# A nanobody against an Anaeromyxobacter response regulator receiver protein

A glutamate at the end of a helix stands out in this site, offering both side chain and backbone for hydrogen bonds beside a largely nonpolar surface. The target is a response regulator receiver protein from Anaeromyxobacter, and the binder is a nanobody. All structures and outcomes here come from predictions of the interface, not from measurements of binding.

Target sequence: MQTAPPPPSVLLLAHPTPASEDLFADLARREDLCLLRVATAAAANRTIDEMPVALVVTCPEVPVAAVESVLSHLERARPGTPVLAVRPRQPPEPAGWGERGVAVLRLPLLAGVLSRSIDVVLGMKRLG

Starting nanobody: QVQLQESGGGLVQPGGSLRLSCAASGFTFSKSFMSWVRQAPGEGREWVSSISGSGTYKFYAKSVKGRFTIARDNVKNTLYLLMDSLKSDDTAVYYCAKNSPGTKGDYDSWGQGTQVTVSS

Folding the sequences together gives this model.
């Protein structure tokens, strides 16, 4: 359902792989989100500078250094912006991500878990 | 102070085209996320389209995608909505709106609106 204001923008930092396409397929169909996809931390940081970004989601194949670059940028430019990092079981992420606003989802994910986690982070109402 | 002034509305036949303009002043237009929002008689306001400060990212409601085009001219501080293949359901007052900076993107300033009427 479309409403005013604009739907919240979700920025996906993901390398364009078949696995990342499958992971986000249901999100791409949602009409209650503005979904943006970028492949690099630099592109993510440019997007954050020029529009409201309600949430950043990072795919598992994205290096920690790229996630760190985006976190540092958000802390300077848009403090309080949540990040949802989809991560492999190993290796662990650097210490302190929780204090920096990063929620971590571990692979493997059951169907719908990413979409529901986004709803929770954004405080969106659920049907039923 | 922020000012937004829409123009270009009017009466048009189904299948016709219109170009709306919004002259903006009082803020850094080129760094601002901007939106078009419409309100049909007896209905709430409906988000139509949005554009990033540089114009790189454009977003459309499903009801208008493929028919409407949002654009901006950051030299003239003007926002545009190019409307093609108009239908009676597109009849509404169209508002130019500035979105606030930050993560929520709420509307913080509005124009006075321009009427678009599509009559068969």
């Amino acid at each position: 359902m479309q409403t005013a204001p604009p739907p919240p923008s979700v920025l996906l930092l993901a390398h364009p792989t078949p696995a990342s396409e499958d992971l986000f397929a249901d999100l791409a169909r949602r009409e209650d989100l503005c979904l943006l996809r970028v492949a690099t931390a630099a592109a993510a940081n440019r997007t954050i500078d020029e529009m409201p970004v309600a949430l950043v989601v990072t795919c598992p194949e994205v290096p920690v250094a790229a996630v760190e670059s985006v976190l540092s940028h958000l802390e300077r430019a848009r403090p309080g912006t949540p990040v949802l990092a989809v991560r492999p079981r190993q290796p662990p992420e650097p210490a302190g991500w929780g204090e920096r606003g990063v929620a971590v989802l571990r692979l493997p994910l059951l169907a719908g878990v990413l979409s529901r986690s986004i709803d929770v982070v954004l405080g969106m109402k659920r049907l039923g | 102070q922020v000012q937004l002034q829409e123009s270009g509305g009017g009466l048009v036949q189904p299948g016709g085209s219109l170009r709306l303009s919004c002259a903006a002043s009082g803020f850094t237009f080129s760094k601002s996320f901007m939106s078009w929002v419409r309100q049909a008689p007896g209905e709430g306001r409906e988000w139509v389209s949005s554009i990033s400060g540089s114009g790189t990212y454009k977003f459309y409601a499903k009801s208008v995608k493929g028919r409407f085009t949002i654009a901006r001219d950051n030299v003239k501080n003007t926002l545009y909505l190019l409307m093609d293949s108009l239908k009676s359901d597109d009849t509404a007052v169209y508002y130019c709106a500035k979105n606030s900076p930050g993560t929520k993107g709420d509307y913080d300033s509005w124009g006075q609106g321009t009427q678009v009427t599509v009559s068969s």

Numbering is sequential along each chain, with no antibody scheme applied. The glutamate is target E50, which initially hydrogen-bonds with binder S52, G53 and S54 in CDR2. Binder Y57 and F59 share a patch around target L36 and M51, and binder K62 forms a salt bridge with target E31. Binder W47 and Y107 lie against the target's proline-rich N-terminal segment. Every replacement below is in the binder.

## 1. S32A+Y57M

S32A+Y57M makes the nanobody less likely to bind, by the model, so the starting design remains the running best. S32 in CDR1 has no consistent contact, whereas Y57 rests on target L36, T47 and M51 and hydrogen-bonds to T47. The variant cannot be placed reliably. Losing the tyrosine's ring and hydroxyl is a plausible cause, but neither replacement is tested alone.

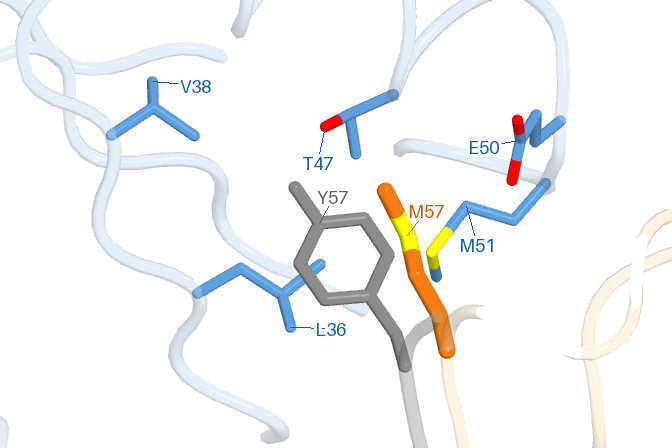
Y57M near target L36, T47, E50 and M51, with the old side chain gray, the new one orange and target residues blue. Only one of the repeated predictions is pictured each time, with dashes for its possible hydrogen bonds; the description keeps to bonds found in a majority of the models.

## 2. Y107D

With Y107D, the model finds binding more likely, and this becomes the running best. The CDR3 tyrosine lies against target P5 and P6, while the aspartate has no lasting partner. Binder F33 now reaches target P6, and binder V37 meets target A4, so removing the ring may let the N-terminal segment settle better. The gain comes despite binder G53 losing its backbone bond to target E50 and binder T103 leaving target V53 and T81.

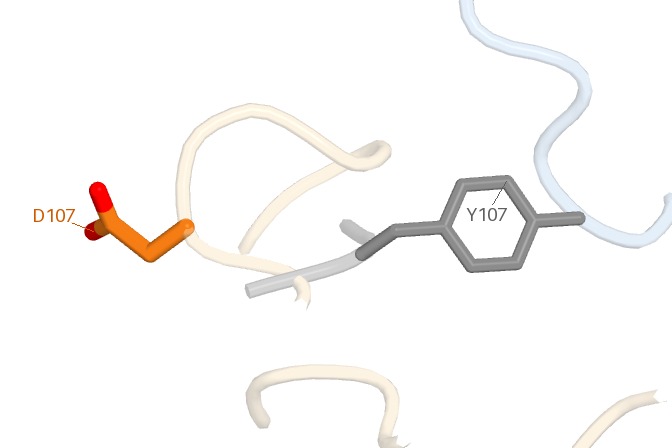
Y107D, with the old binder overlaid on the new pose and no target residue near enough to draw.

## 3. N99L

N99L leaves the design far less likely to bind in the prediction and is dropped. N99 in CDR3 only grazes target P6, and the leucine variant has no dependable pose. Leucine is similar in size but cannot make side-chain hydrogen bonds, so the amide may help shape the loop.

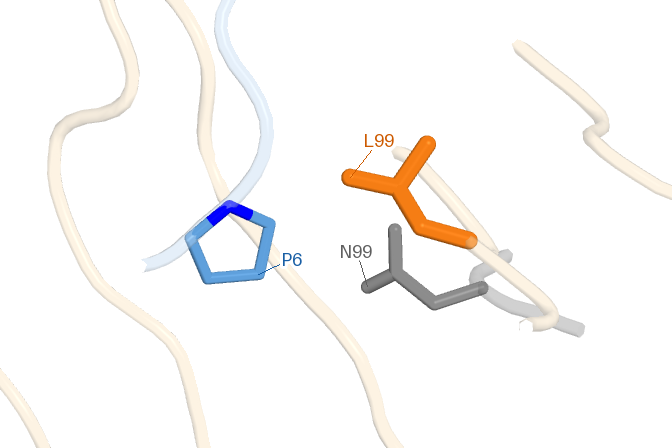
N99L beside target P6.

## 4. N99V

The model also rates N99V far less likely to bind than the running best, so N99 stays. Again, a glancing contact with target P6 gives way to an uncertain placement. A smaller nonpolar side chain is no remedy, which suggests that lost polarity matters more than bulk.

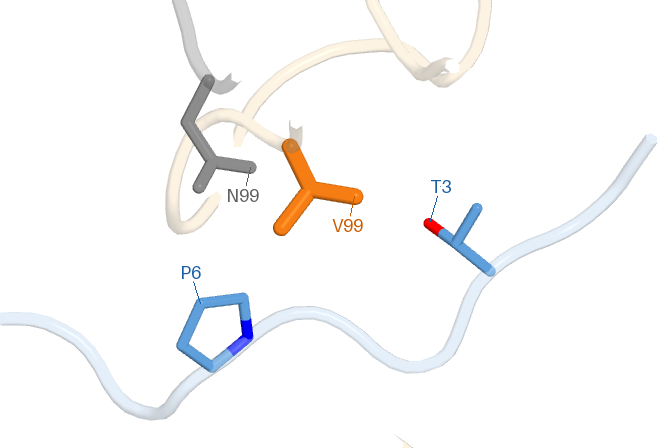
N99V with target T3 and P6.

## 5. G53L

G53L raises the predicted likelihood of binding and joins Y107D in the running best. The glycine hardly reaches target E50. Leucine lies against it and restores the backbone-to-backbone hydrogen bond, while binder Y57 also gains contact with the glutamate. The side chain may both add packing surface and steady a flexible part of CDR2.

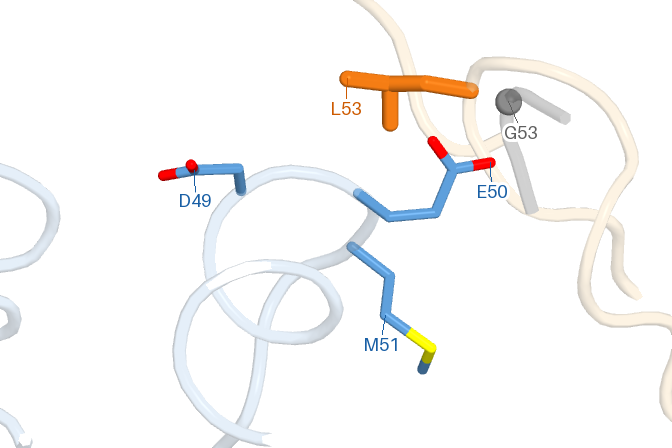
G53L alongside target D49, E50 and M51.

## 6. G102Y

After G102Y, binding is far less likely by the model, and the glycine is retained. This CDR3 residue just brushes target P52, and no trustworthy pose emerges with tyrosine. There may be too little room for a ring, or the loop may need a backbone shape that glycine adopts more easily.

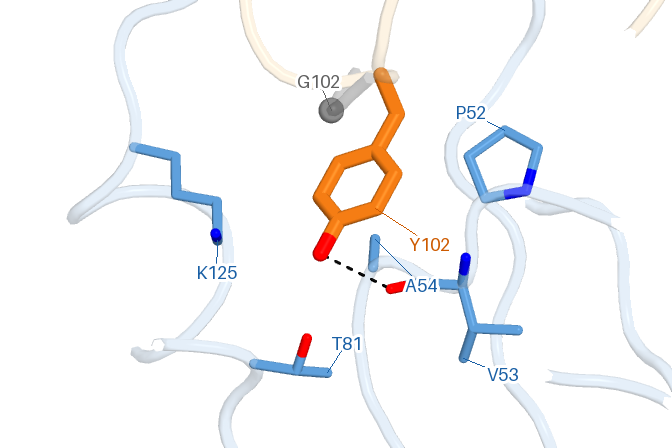
G102Y among target P52, V53, A54, T81 and K125.

## 7. S52H

S52H is predicted to be far less likely to bind, leaving the running best unchanged. The serine sits against target E50 and hydrogen-bonds to it. Histidine can also donate a hydrogen bond, but its ring probably fits poorly at such close range. The variant's pose is too uncertain to confirm this.

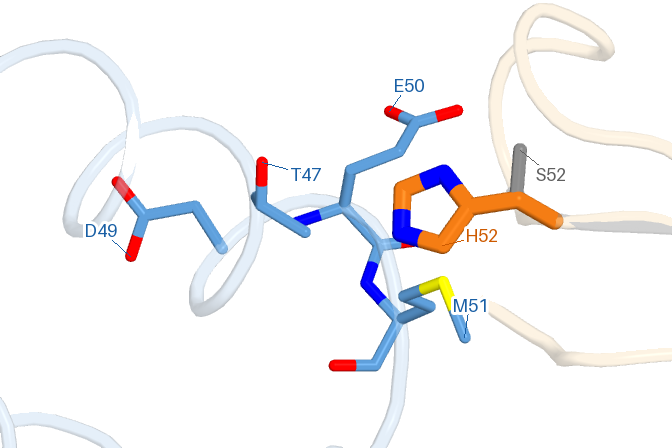
S52H, with the variant overlaid on the earlier pose, near target T47, D49, E50 and M51.

## 8. S52N+D108W

The pair S52N+D108W lowers the modelled likelihood of binding and is not kept. N52 still hydrogen-bonds to target E50 and also touches target M51. In CDR3, W108 rests on target P6, where D108 only skims target P5.

Elsewhere, binder S54 loses its backbone hydrogen bond to target E50, binder F33 leaves target P6, and binder W47 trades target P5 for C34. The larger side chains may gain contacts at their neighbours' expense, though their separate effects are unknown.

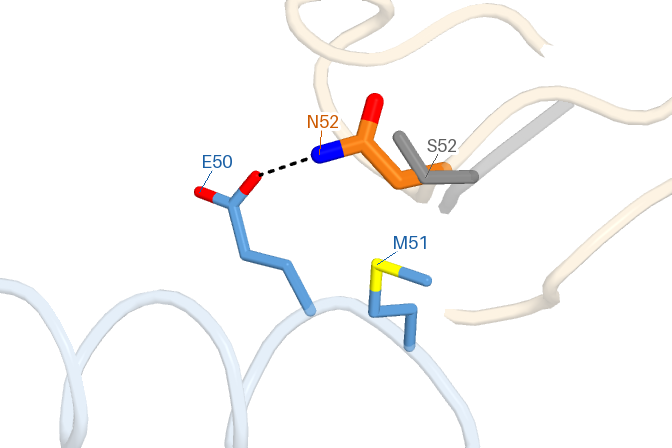
S52N next to target E50 and M51.

## 9. F33Y+K104T

F33Y+K104T gives a design more likely to bind, by the model, and both replacements enter the running best. Y33 in CDR1 keeps the phenylalanine's contacts with target P6, M51 and P52. In CDR3, K104 grazes target P5, and T104 is similarly peripheral beside target T3 and P5. Binder W47 exchanges target P5 for C34, but that also happens in trial 8. These contacts neither explain the gain nor single out one replacement.

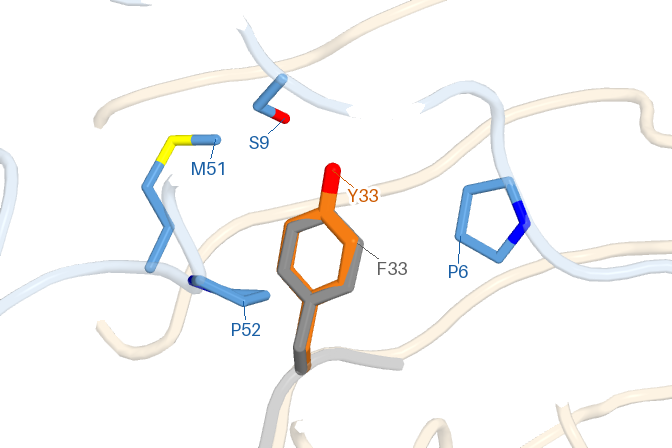
F33Y with target P6, S9, M51 and P52.

## 10. N99L

N99L, now made alongside L53, Y33 and T104, is less likely to bind according to the model, and N99 is kept. The penalty is milder than in trial 3, and both asparagine and leucine rest on target P6. Since that contact survives, the amide's advantage may lie within the binder itself.

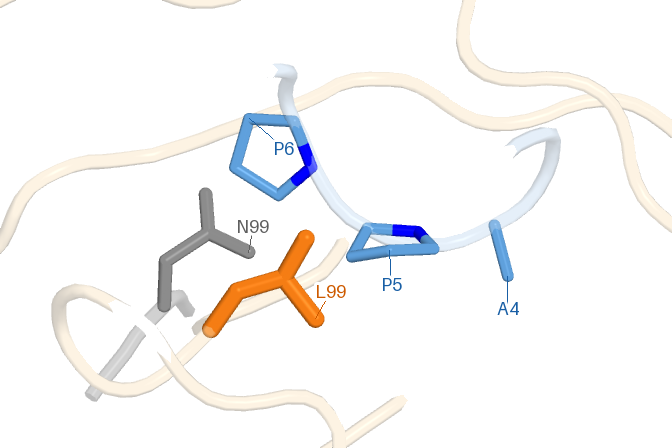
N99L near target A4, P5 and P6.

## 11. F59S

With F59S, the predicted chance of binding falls sharply, so the running best stands. The phenylalanine covers target C34, L36 and M51, whereas serine scarcely reaches C34. The pose shifts, separating binder Y33 from target P6, binder V37 from target A4, and binder W47 from target C34. The ring appears to bury a hydrophobic patch and help seat the whole nanobody, which a small polar side chain is poorly suited to do.

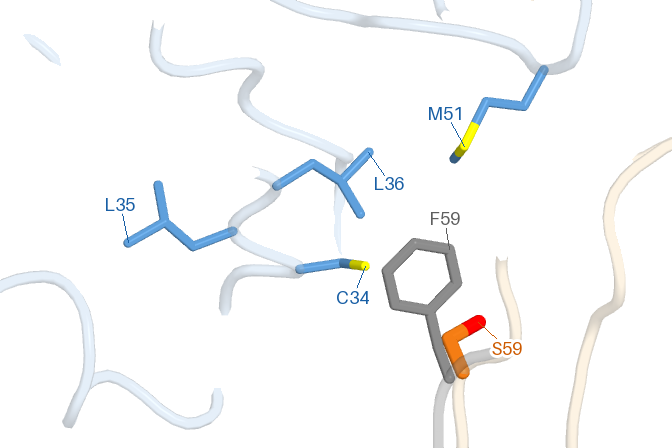
F59S facing target C34, L35, L36 and M51.

## 12. D107Y

D107Y restores the starting residue and makes binding far less likely in the model, so D107 remains. Unlike the aspartate, which has no steady partner, the tyrosine lies on target T3 and P6. Binder T104 also gains target P52. However, binder Y33, V37 and W47 lose target P6, A4 and C34, respectively. This largely mirrors trial 2 and supports the inference that a tyrosine here competes with a better arrangement of the target's N-terminal segment.

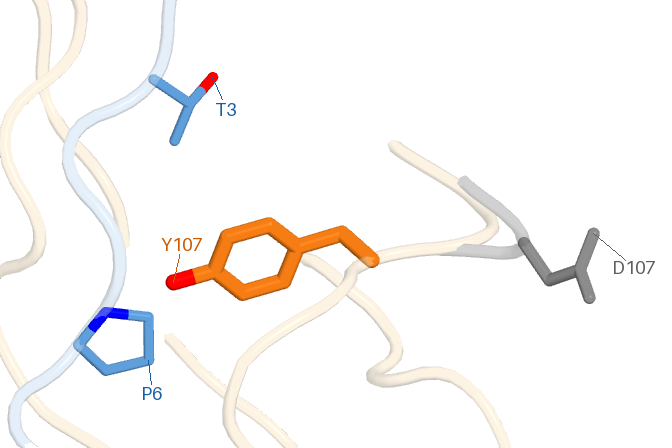
D107Y near target T3 and P6, with the old binder overlaid on the new pose.

## 13. Y57L+G105K

The model judges Y57L+G105K far less likely to bind, and neither replacement is carried forward. Y57 spans target L36, T47, E50 and M51, while leucine retains only M51 and cannot hydrogen-bond to T47. In CDR3, G105 brushes target T3 and P5, and lysine finds no stable contact. As in trial 1, losing the tyrosine is a likely cause, but the accompanying replacement may contribute.

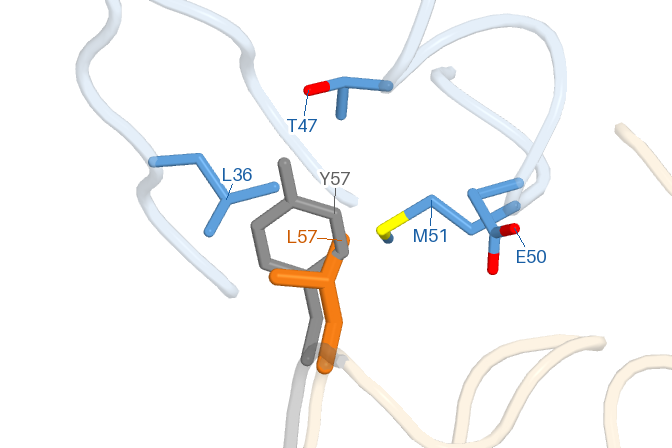
Y57L beside target L36, T47, E50 and M51.

## 14. S50I+F59P

Binding is predicted to be far less likely with S50I+F59P, and the running best holds. Binder S50 lightly touches target P6, and F59 covers target C34, L36 and M51. The variant has no reliable placement. Proline removes the aromatic ring and constrains the backbone, while isoleucine adds bulk near the target's prolines, so either or both could be responsible.

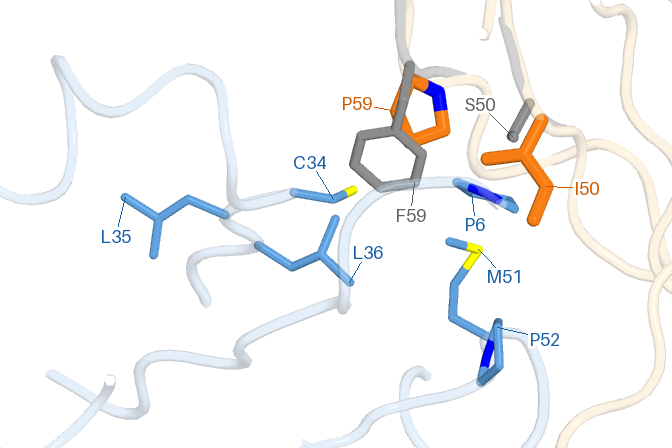
S50I+F59P with target P6, C34, L36, M51 and P52.

## 15. L53I

L53I is far less likely to bind, by the model, so leucine stays. Both isomers lie against target E50 and make the backbone hydrogen bond with it, leaving the large drop unexplained by contacts. Isoleucine branches closer to the backbone and may suit this CDR2 turn less well than leucine or glycine.

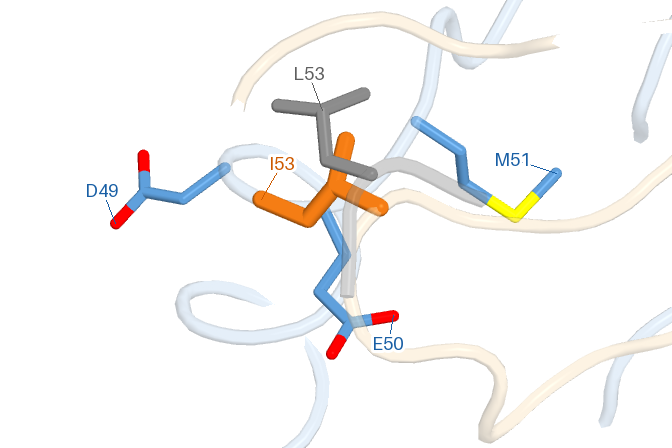
L53I next to target D49, E50 and M51.

## 16. G55L

G55L greatly reduces the computed likelihood of binding and is discarded. The glycine makes only marginal contact with target E50, and the leucine variant's position is unresolved. With so little contact to lose, a need for glycine's backbone freedom in CDR2 is a reasonable inference.

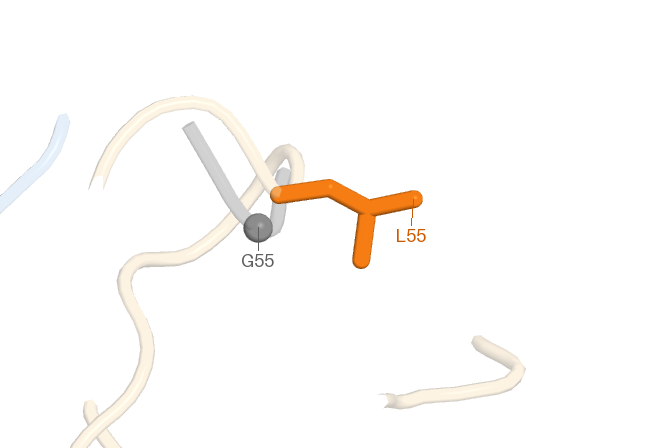
G55L, with no target residue close enough to draw.

## The final design

The overall best is the design from trial 9, carrying F33Y+G53L+K104T+Y107D. By the model, it is far more likely to bind than the starting nanobody, and its interface is predicted with confidence.

Final nanobody: QVQLQESGGGLVQPGGSLRLSCAASGFTFSKSYMSWVRQAPGEGREWVSSISLSGTYKFYAKSVKGRFTIARDNVKNTLYLLMDSLKSDDTAVYYCAKNSPGTTGDDDSWGQGTQVTVSS

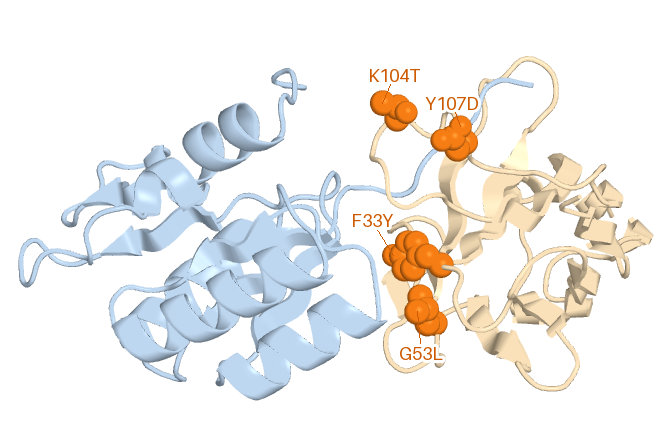
The whole final complex, with the target pale blue, the binder pale orange and side chains that differ from the start as orange spheres.

## What this target wants from a binder

The predictions favor a CDR2 that fits closely around target E50, with small hydrogen-bonding serines at binder positions 52 and 54, leucine at 53 and glycine at 55. Beside it, they favor aromatic cover: binder F59 over target C34, L36 and M51, binder Y57 with its hydrogen bond to target T47, and a ring at binder position 33 against target P6, M51 and P52. The case for F59 is the most direct, because Y57 is only ever replaced as part of a pair.

The modelled framework holds much of the target's N-terminal segment through binder V37, R45, W47, Y95 and W110, while binder K62 pairs with target E31. None of these binder positions is tested by replacement.

In CDR3, the predictions favor polar N99, glycine at 102 and aspartate over tyrosine at 107. They argue against leucine or valine at 99, bulky side chains at 52, 55 and 102, and isoleucine at 53. They also caution against side chains that gain contacts while displacing those of their neighbours.